Target: orotate phosphoribosyltransferase

Target sequence: MESKTKEKLIKKLKEIGVVKKRRVNLKHAGISNFYVDIKKAYGEPKILDMIGKCIWKQIDKNITCVAAAGYGGIPLAAAVSGKYGLKLVLVREKPKEHGMNVWIDGYMPKKGDKVWIVDDVLTTGKSIKHIIKVIKKTDAKIFGCSVVVKRGDGQTDIPLFYILGAEDLL

Starting binder sequence: NILKEAEKLARRYFGEDKLKKVIAKRKGKNVDVKFISTDGDEFKMAVPYSNLSEEDIREVRRLMQ

The predicted pose of the binder on its target:
């Protein structure tokens, strides 16, 4: 991502209120307080496109599928899928009560598929760990993941790329 | 080799002659790696130690000094 593009993205995110300092009890949270709602950015077509371009530049050329879960990841995954020609794997946060594929909607990953995971924010890494667990039960291979913002001390068991860290938004 | 592939992406991102510096820092089970351009741009990743080859581990140690 070019310097001008990253700075432009940060400016736009701040203008629409994606980043806010929270008035929360620091004793309760134990951390420096700021709030990041990337989902607001998804509502702006030009901003969503900018984010998708940044994520695409991080993705290995040999990837066949993009995977995500929940409202944080699926809009981004869908934008990347549609624009760059990747199959779209939709991972459920709760299993279906009936049907063949209780955890996966959209494209079912198969042997030979190479999966990249996307999400909006990494904090604890719980969402990405869930997606990894679900996809590992298929014959596909997971190559890495991208998030828009890496926030907190969460870690993944796979390579993680990110556009913005906490320091970029303070 | 994860680090070599990441460096290729960073050079493509910045421009081939614009990569200035690579910094690595251990953070729990992961290594945070930052590629810095001559213009001050950053390309950032976090990699689990379990995903690093022996060559990658040697390079990480060199970068941490």
């Amino acid at each position: 991502m070019e310097s001008k593009t990253k700075e432009k993205l940060i400016k736009k995110l701040k203008e629409i209120g994606v980043v806010k300092k929270r008035r929360v009890n620091l004793k309760h949270a134990g951390i420096s307080n700021f709030y990041v709602d990337i989902k607001k950015a998804y509502g702006e077509p030009k901003i969503l496109d900018m984010i998708g371009k940044c994520i695409w530049k991080q993705i290995d050329k040999n990837i066949t599928c993009v995977a995500a879960a929940g409202y944080g990841g699926i809009p981004l995954a869908a934008a990347v899928s549609g624009k760059y020609g990747l199959k779209l794997v939709l991972v459920r946060e709760k299993p279906k009560e009936h049907g063949m594929n209780v955890w996966i909607d959209g494209y079912m990953p198969k042997k030979g598929d190479k999966v990249w995971i996307v999400d909006d924010v990494l904090t604890t890494g719980k969402s990405i760990k869930h997606i990894i667990k679900v996809i590992k039960k298929t014959d596909a291979k997971i190559f890495g993941c991208s998030v828009v913002v890496k926030r907190g001390d969460g870690q993944t068991d796979i390579p993680l790329f990110y556009i913005l860290g906490a320091e970029d938004l303070l | 080799n994860i680090l070599k592939e990441a460096e290729k992406l960073a050079r493509r991102y910045f421009g081939e002659d614009k990569l200035k510096k690579v910094i690595a820092k251990r953070k729990g089970k992961n290594v945070d790696v930052k590629f810095i351009s001559t213009d001050g741009d950053e390309f950032k990743m976090a990699v689990p130690y379990s995903n690093l080859s022996e060559e990658d581990i040697r390079e990480v140690r060199r970068l941490m000094q």

All structures and changes in binding described here were predicted, not measured.

## Round 1: D41Y/K44V

D41Y/K44V appeared detrimental to predicted binding. Both substitutions lay in the binder's third strand. Neither the starting design nor this variant could be placed reliably on the target, so no contacts explained the result, and the starting design was kept.

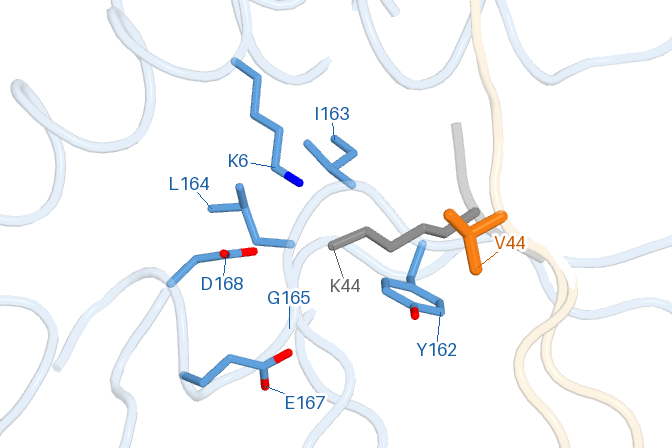
K44V near target K6, Y162 and L164, with the old side chain gray, the new one orange and target residues blue. These views use one predicted model apiece and draw its polar contacts as dashes; a bond that most other predictions lack is treated as absent in the text.

## Round 2: K44L

Carrying K44L, the modelled complex appeared far more stable than the starting one. The binder now had a well-defined position, with L44 hydrogen-bonded backbone to backbone with target Y162 and its side chain against target Y162 and L164. Leucine probably suited this hydrophobic patch better than a charged lysine, helping the strand pair with the target. K44L was carried forward.

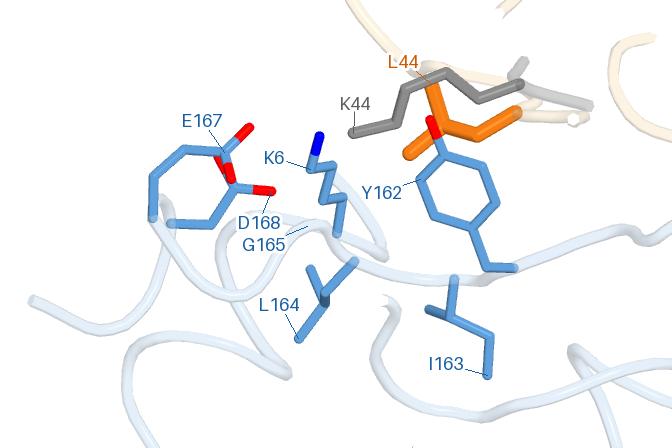
K44L with target K6, Y162, I163 and L164.

## Round 3: N30E/L44P

On this prediction, N30E/L44P made binding far weaker, and the binder lost its defined position. N30, in the second strand, had hydrogen-bonded with target Q155 and T156. Proline lacks a backbone NH and fits strands poorly, so L44P may have broken the pairing with target Y162, though N30E could also have contributed. Both were dropped.

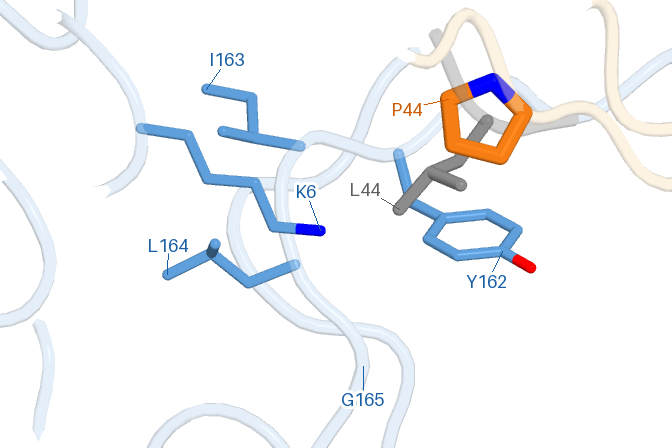
L44P with target Y162, I163 and L164.

## Round 4: F43R

F43R appeared to impair predicted binding severely and was discarded. In the third strand, F43 had rested against target Q58 and F161. Arginine still touched both and added hydrogen bonds to the backbone of target K57 and Q58, while binder R12 lost its own backbone bonds nearby. The new polar contacts apparently could not replace an aromatic ring beside target F161.

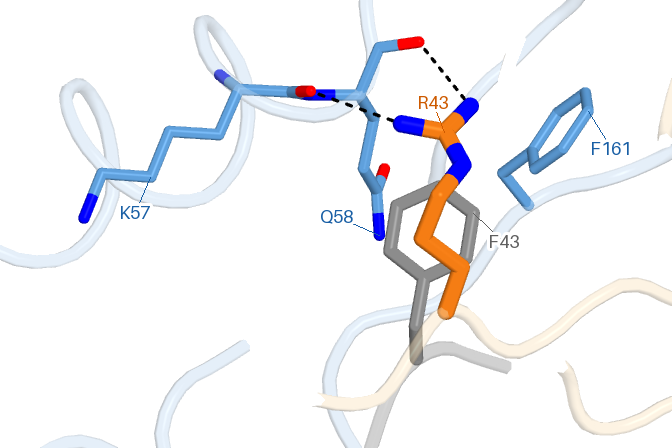
F43R with target K57, Q58 and F161.

## Round 5: R12Y/Y13R

Taken as a pair, R12Y/Y13R appeared to disfavor binding strongly in the model. In the first helix, R12 had hydrogen-bonded to the backbone of target K57 and I59, and Y13 had lain against target K57. The variant had no reliable placement and was dropped. An arginine at 13 may have been repelled by that lysine, but the two effects could not be separated.

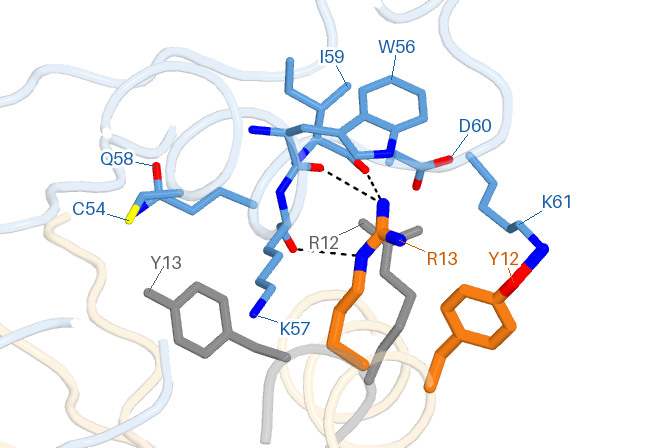
R12Y/Y13R with target K57, Q58, I59, D60 and K61.

## Round 6: D41A

For D41A, the predicted call was reduced binding. D41 had only grazed target K4, T5 and K6, whereas alanine sat against target E2. Binder R12 also lost its bonds to the target backbone. An acid may have been useful near the two lysines, although such light contact left this uncertain. D41 was retained.

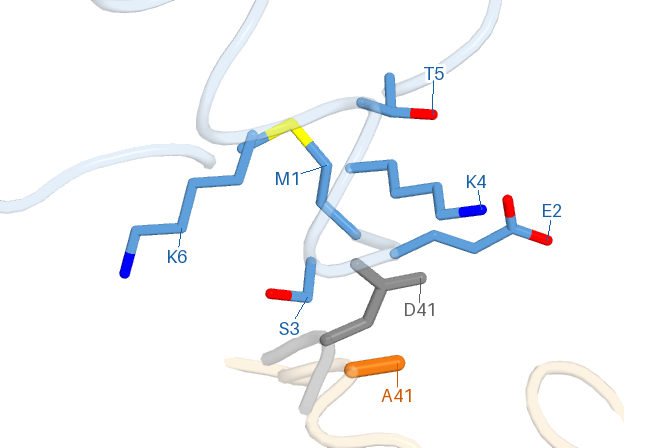
D41A with target E2, K4, T5 and K6.

## Round 7: G28H

G28H appeared detrimental to computed binding and was not kept. Glycine and histidine alike only brushed target Q155 from this binder loop, but the flanking K27 and K29 lost their backbone hydrogen bonds to it. Glycine may have allowed a loop shape that histidine could not easily adopt.

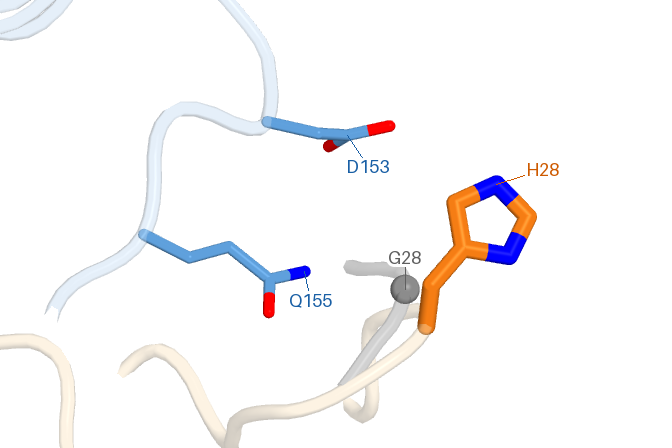
G28H with target D153 and Q155.

## Round 8: R12D/D39E

With R12D/D39E, the predicted complex appeared far less stable than that of the best design so far. Aspartate kept none of R12's contacts, and loop position 39 had no lasting contact with either side chain. Farther away, binder K29 lost a salt bridge to target D157. A new negative charge near target D60 may have hurt, but neither substitution was tested alone, and both were dropped.

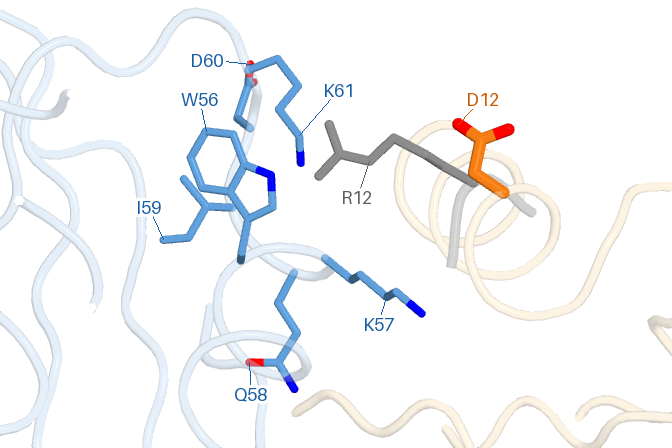
R12D with target K57, I59, D60 and K61.

## Round 9: L9F/R12T

By this prediction, L9F/R12T left binding much weaker, with no dependable placement of the binder. L9, in the first helix, had packed against target F161. A larger ring might have crowded that spot, or threonine, a poor helix former, might have unsettled the helix. The pair was discarded.

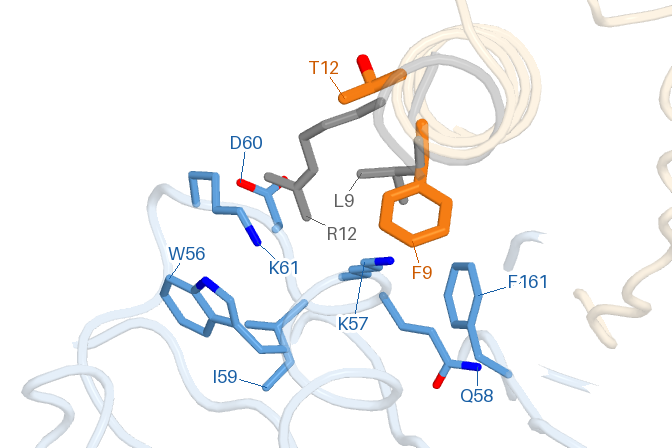
L9F/R12T with target K57, I59, D60, K61 and F161.

## Round 10: A6V/N51R

A6V/N51R appeared to impair modelled binding and was dropped. A6, in the first helix, had only skimmed target F161, and N51, in a loop, had skimmed target D157, I158 and P159. Valine now packed against F161 and arginine against I158, so the closer contacts did not explain the loss.

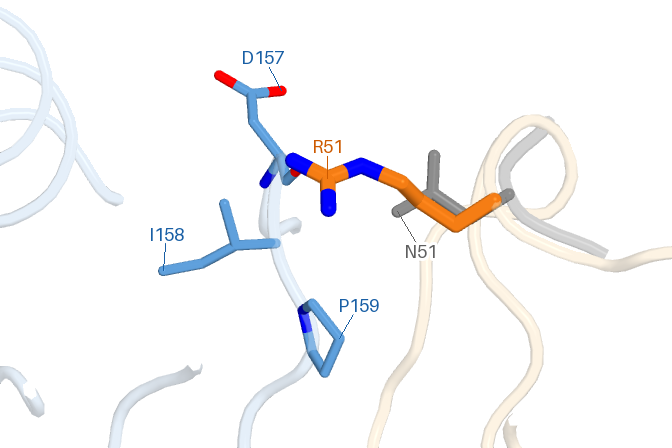
N51R with target D157, I158 and P159.

## Round 11: E42I/F43E

Taken together, E42I/F43E appeared to disfavor predicted binding heavily. The third strand lost both the salt bridge from E42 to target K6 and the packing of F43 against target Q58 and F161. Both new residues hydrogen-bonded to the backbone of target M1 instead. The result fitted round 4 in suggesting a need for the ring at 43, though the lost salt bridge may also have mattered. Neither was kept.

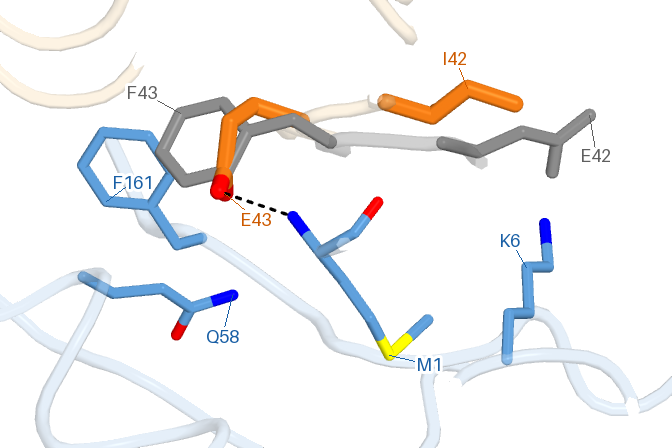
E42I/F43E with target M1, K6, Q58 and F161.

## Round 12: P48N

The predicted call on P48N was essentially no change in binding. In the third strand, proline had lain against target T156, D157 and I158, while asparagine touched and hydrogen-bonded to target Q155. One set of contacts seemed to offset the other, and the best design so far was unchanged.

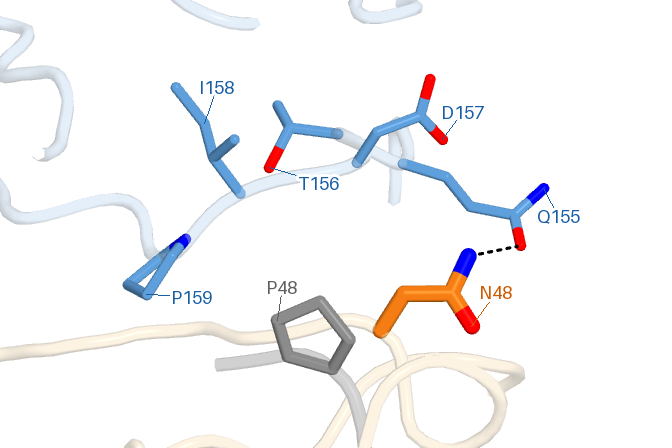
P48N with target Q155, T156, D157 and I158.

## Round 13: P48K/N51L

P48K/N51L appeared beneficial to predicted binding. K48 lay against target Q155 and formed a salt bridge with target D157, while L51 packed against target D157 and I158, which asparagine had only grazed. Binder I2, A6 and L9 also gained contacts, but they had done so in round 12 without net benefit. The charge pairing, the leucine packing or both were therefore likelier causes. Both substitutions were carried forward.

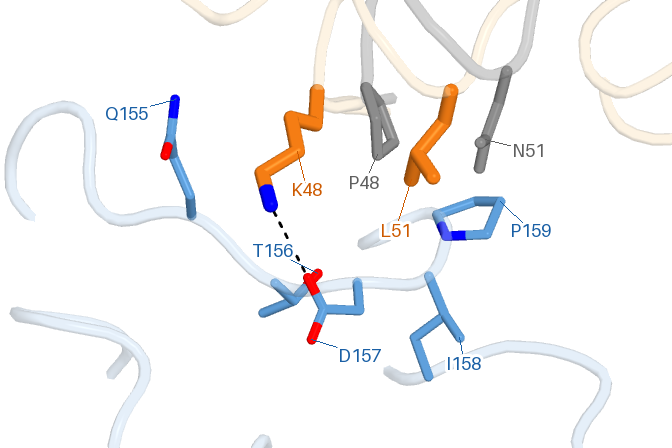
P48K/N51L with target Q155, D157, I158 and P159.

## Round 14: R12V

Carrying R12V, the computed complex appeared about as stable as that of the best design so far. Valine gave up arginine's hydrogen bond to the backbone of target I59 and its contact with target K61. Those contacts thus seemed dispensable in this design, which cautioned against blaming rounds 5, 8 and 9 simply on the loss of arginine. R12V was not adopted.

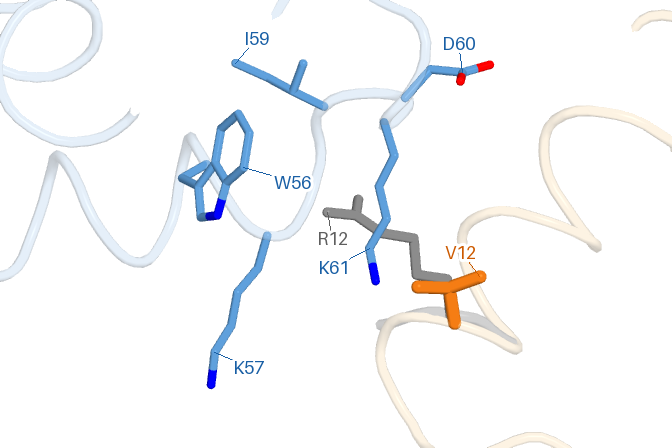
R12V with target I59, D60 and K61.

## Round 15: E5W/R12N

On this prediction, E5W/R12N made binding stronger. E5, in the first helix, had sat close to the like-charged target D60. Tryptophan hydrogen-bonded to that aspartate and packed against target W116, F143, P159 and F161, replacing a likely repulsion with a fit into a hydrophobic patch. N12 made no lasting contact, like the valine before it, so W5 was the probable source of the gain, although it was not tested alone. Both were carried forward.

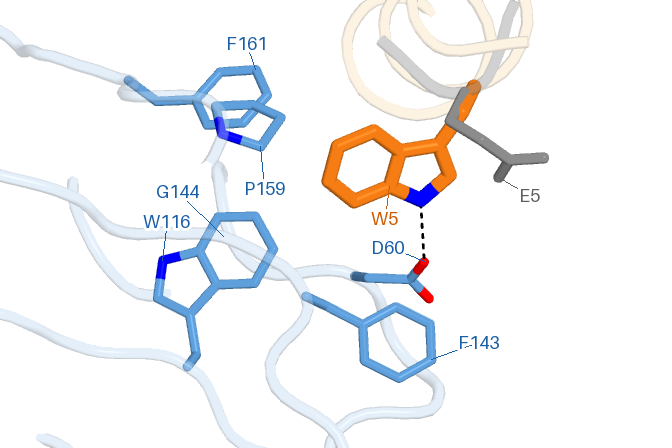
E5W with target D60, W116, F143, P159 and F161.

## Round 16: A6M/K27V

A6M/K27V appeared to impair predicted binding greatly and was discarded. A6 had packed against target F161, whereas methionine lay against target P159, which binder I2 ceased to contact. In the first strand, valine kept little of K27's contact with target D153, and binder N30 lost its bond to that residue's backbone. Crowding at 6, the lost positive charge at 27 or both could have been responsible.

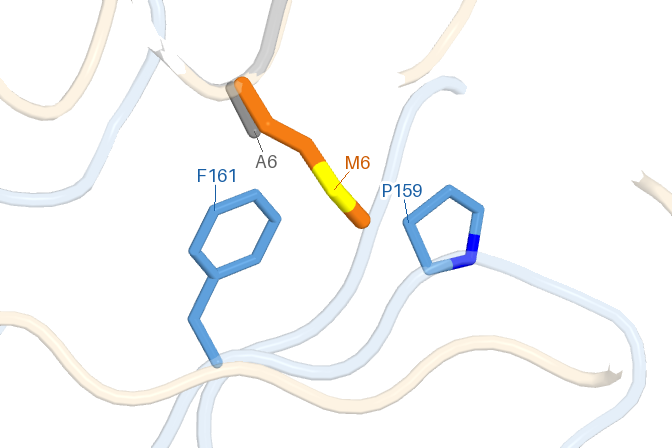
A6M with target P159 and F161.

## What the target wanted

The best design came from round 15, carried E5W/R12N/K44L/P48K/N51L and was predicted to bind far better than the starting design.

Final binder sequence: NILKWAEKLARNYFGEDKLKKVIAKRKGKNVDVKFISTDGDEFLMAVKYSLLSEEDIREVRRLMQ

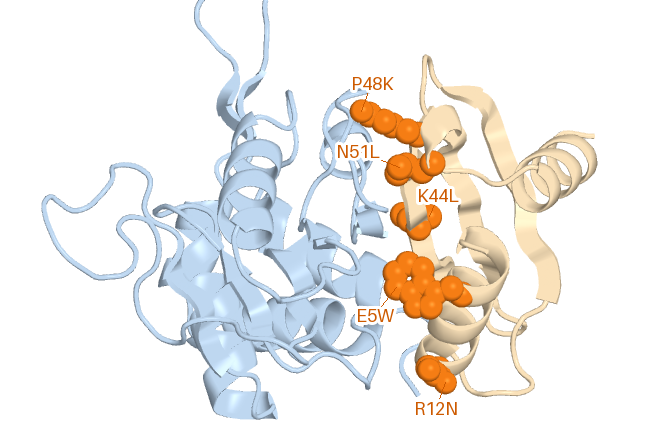
The whole final complex, with the target pale blue, the binder pale orange and the side chains that differ from the start as orange spheres.

The predictions favored a binder strand paired with the target's backbone, through L44 to target Y162 and A46 to target L160. Leucine at 44 gave the clearest single gain. They also favored hydrophobic side chains around target F161, supplied by binder W5, A6, L9, F43 and M45, with a ring at 43 and a large aromatic at 5 that could also hydrogen-bond to target D60.

Around this core, the favored design had complementary charges, with binder E42 at target K6 and binder K48 at target D157, along with hydrophobic L51 against target I158. Position 12 seemed to need no target contact.

The predictions argued against arginine at 43 and against replacing D41 with alanine or G28 with histidine. Less certainly, since these came in pairs, they disfavored proline at 44, acids at 12 or 43, arginine at 13 or 51, valine at 27 and larger side chains at 6 or 9.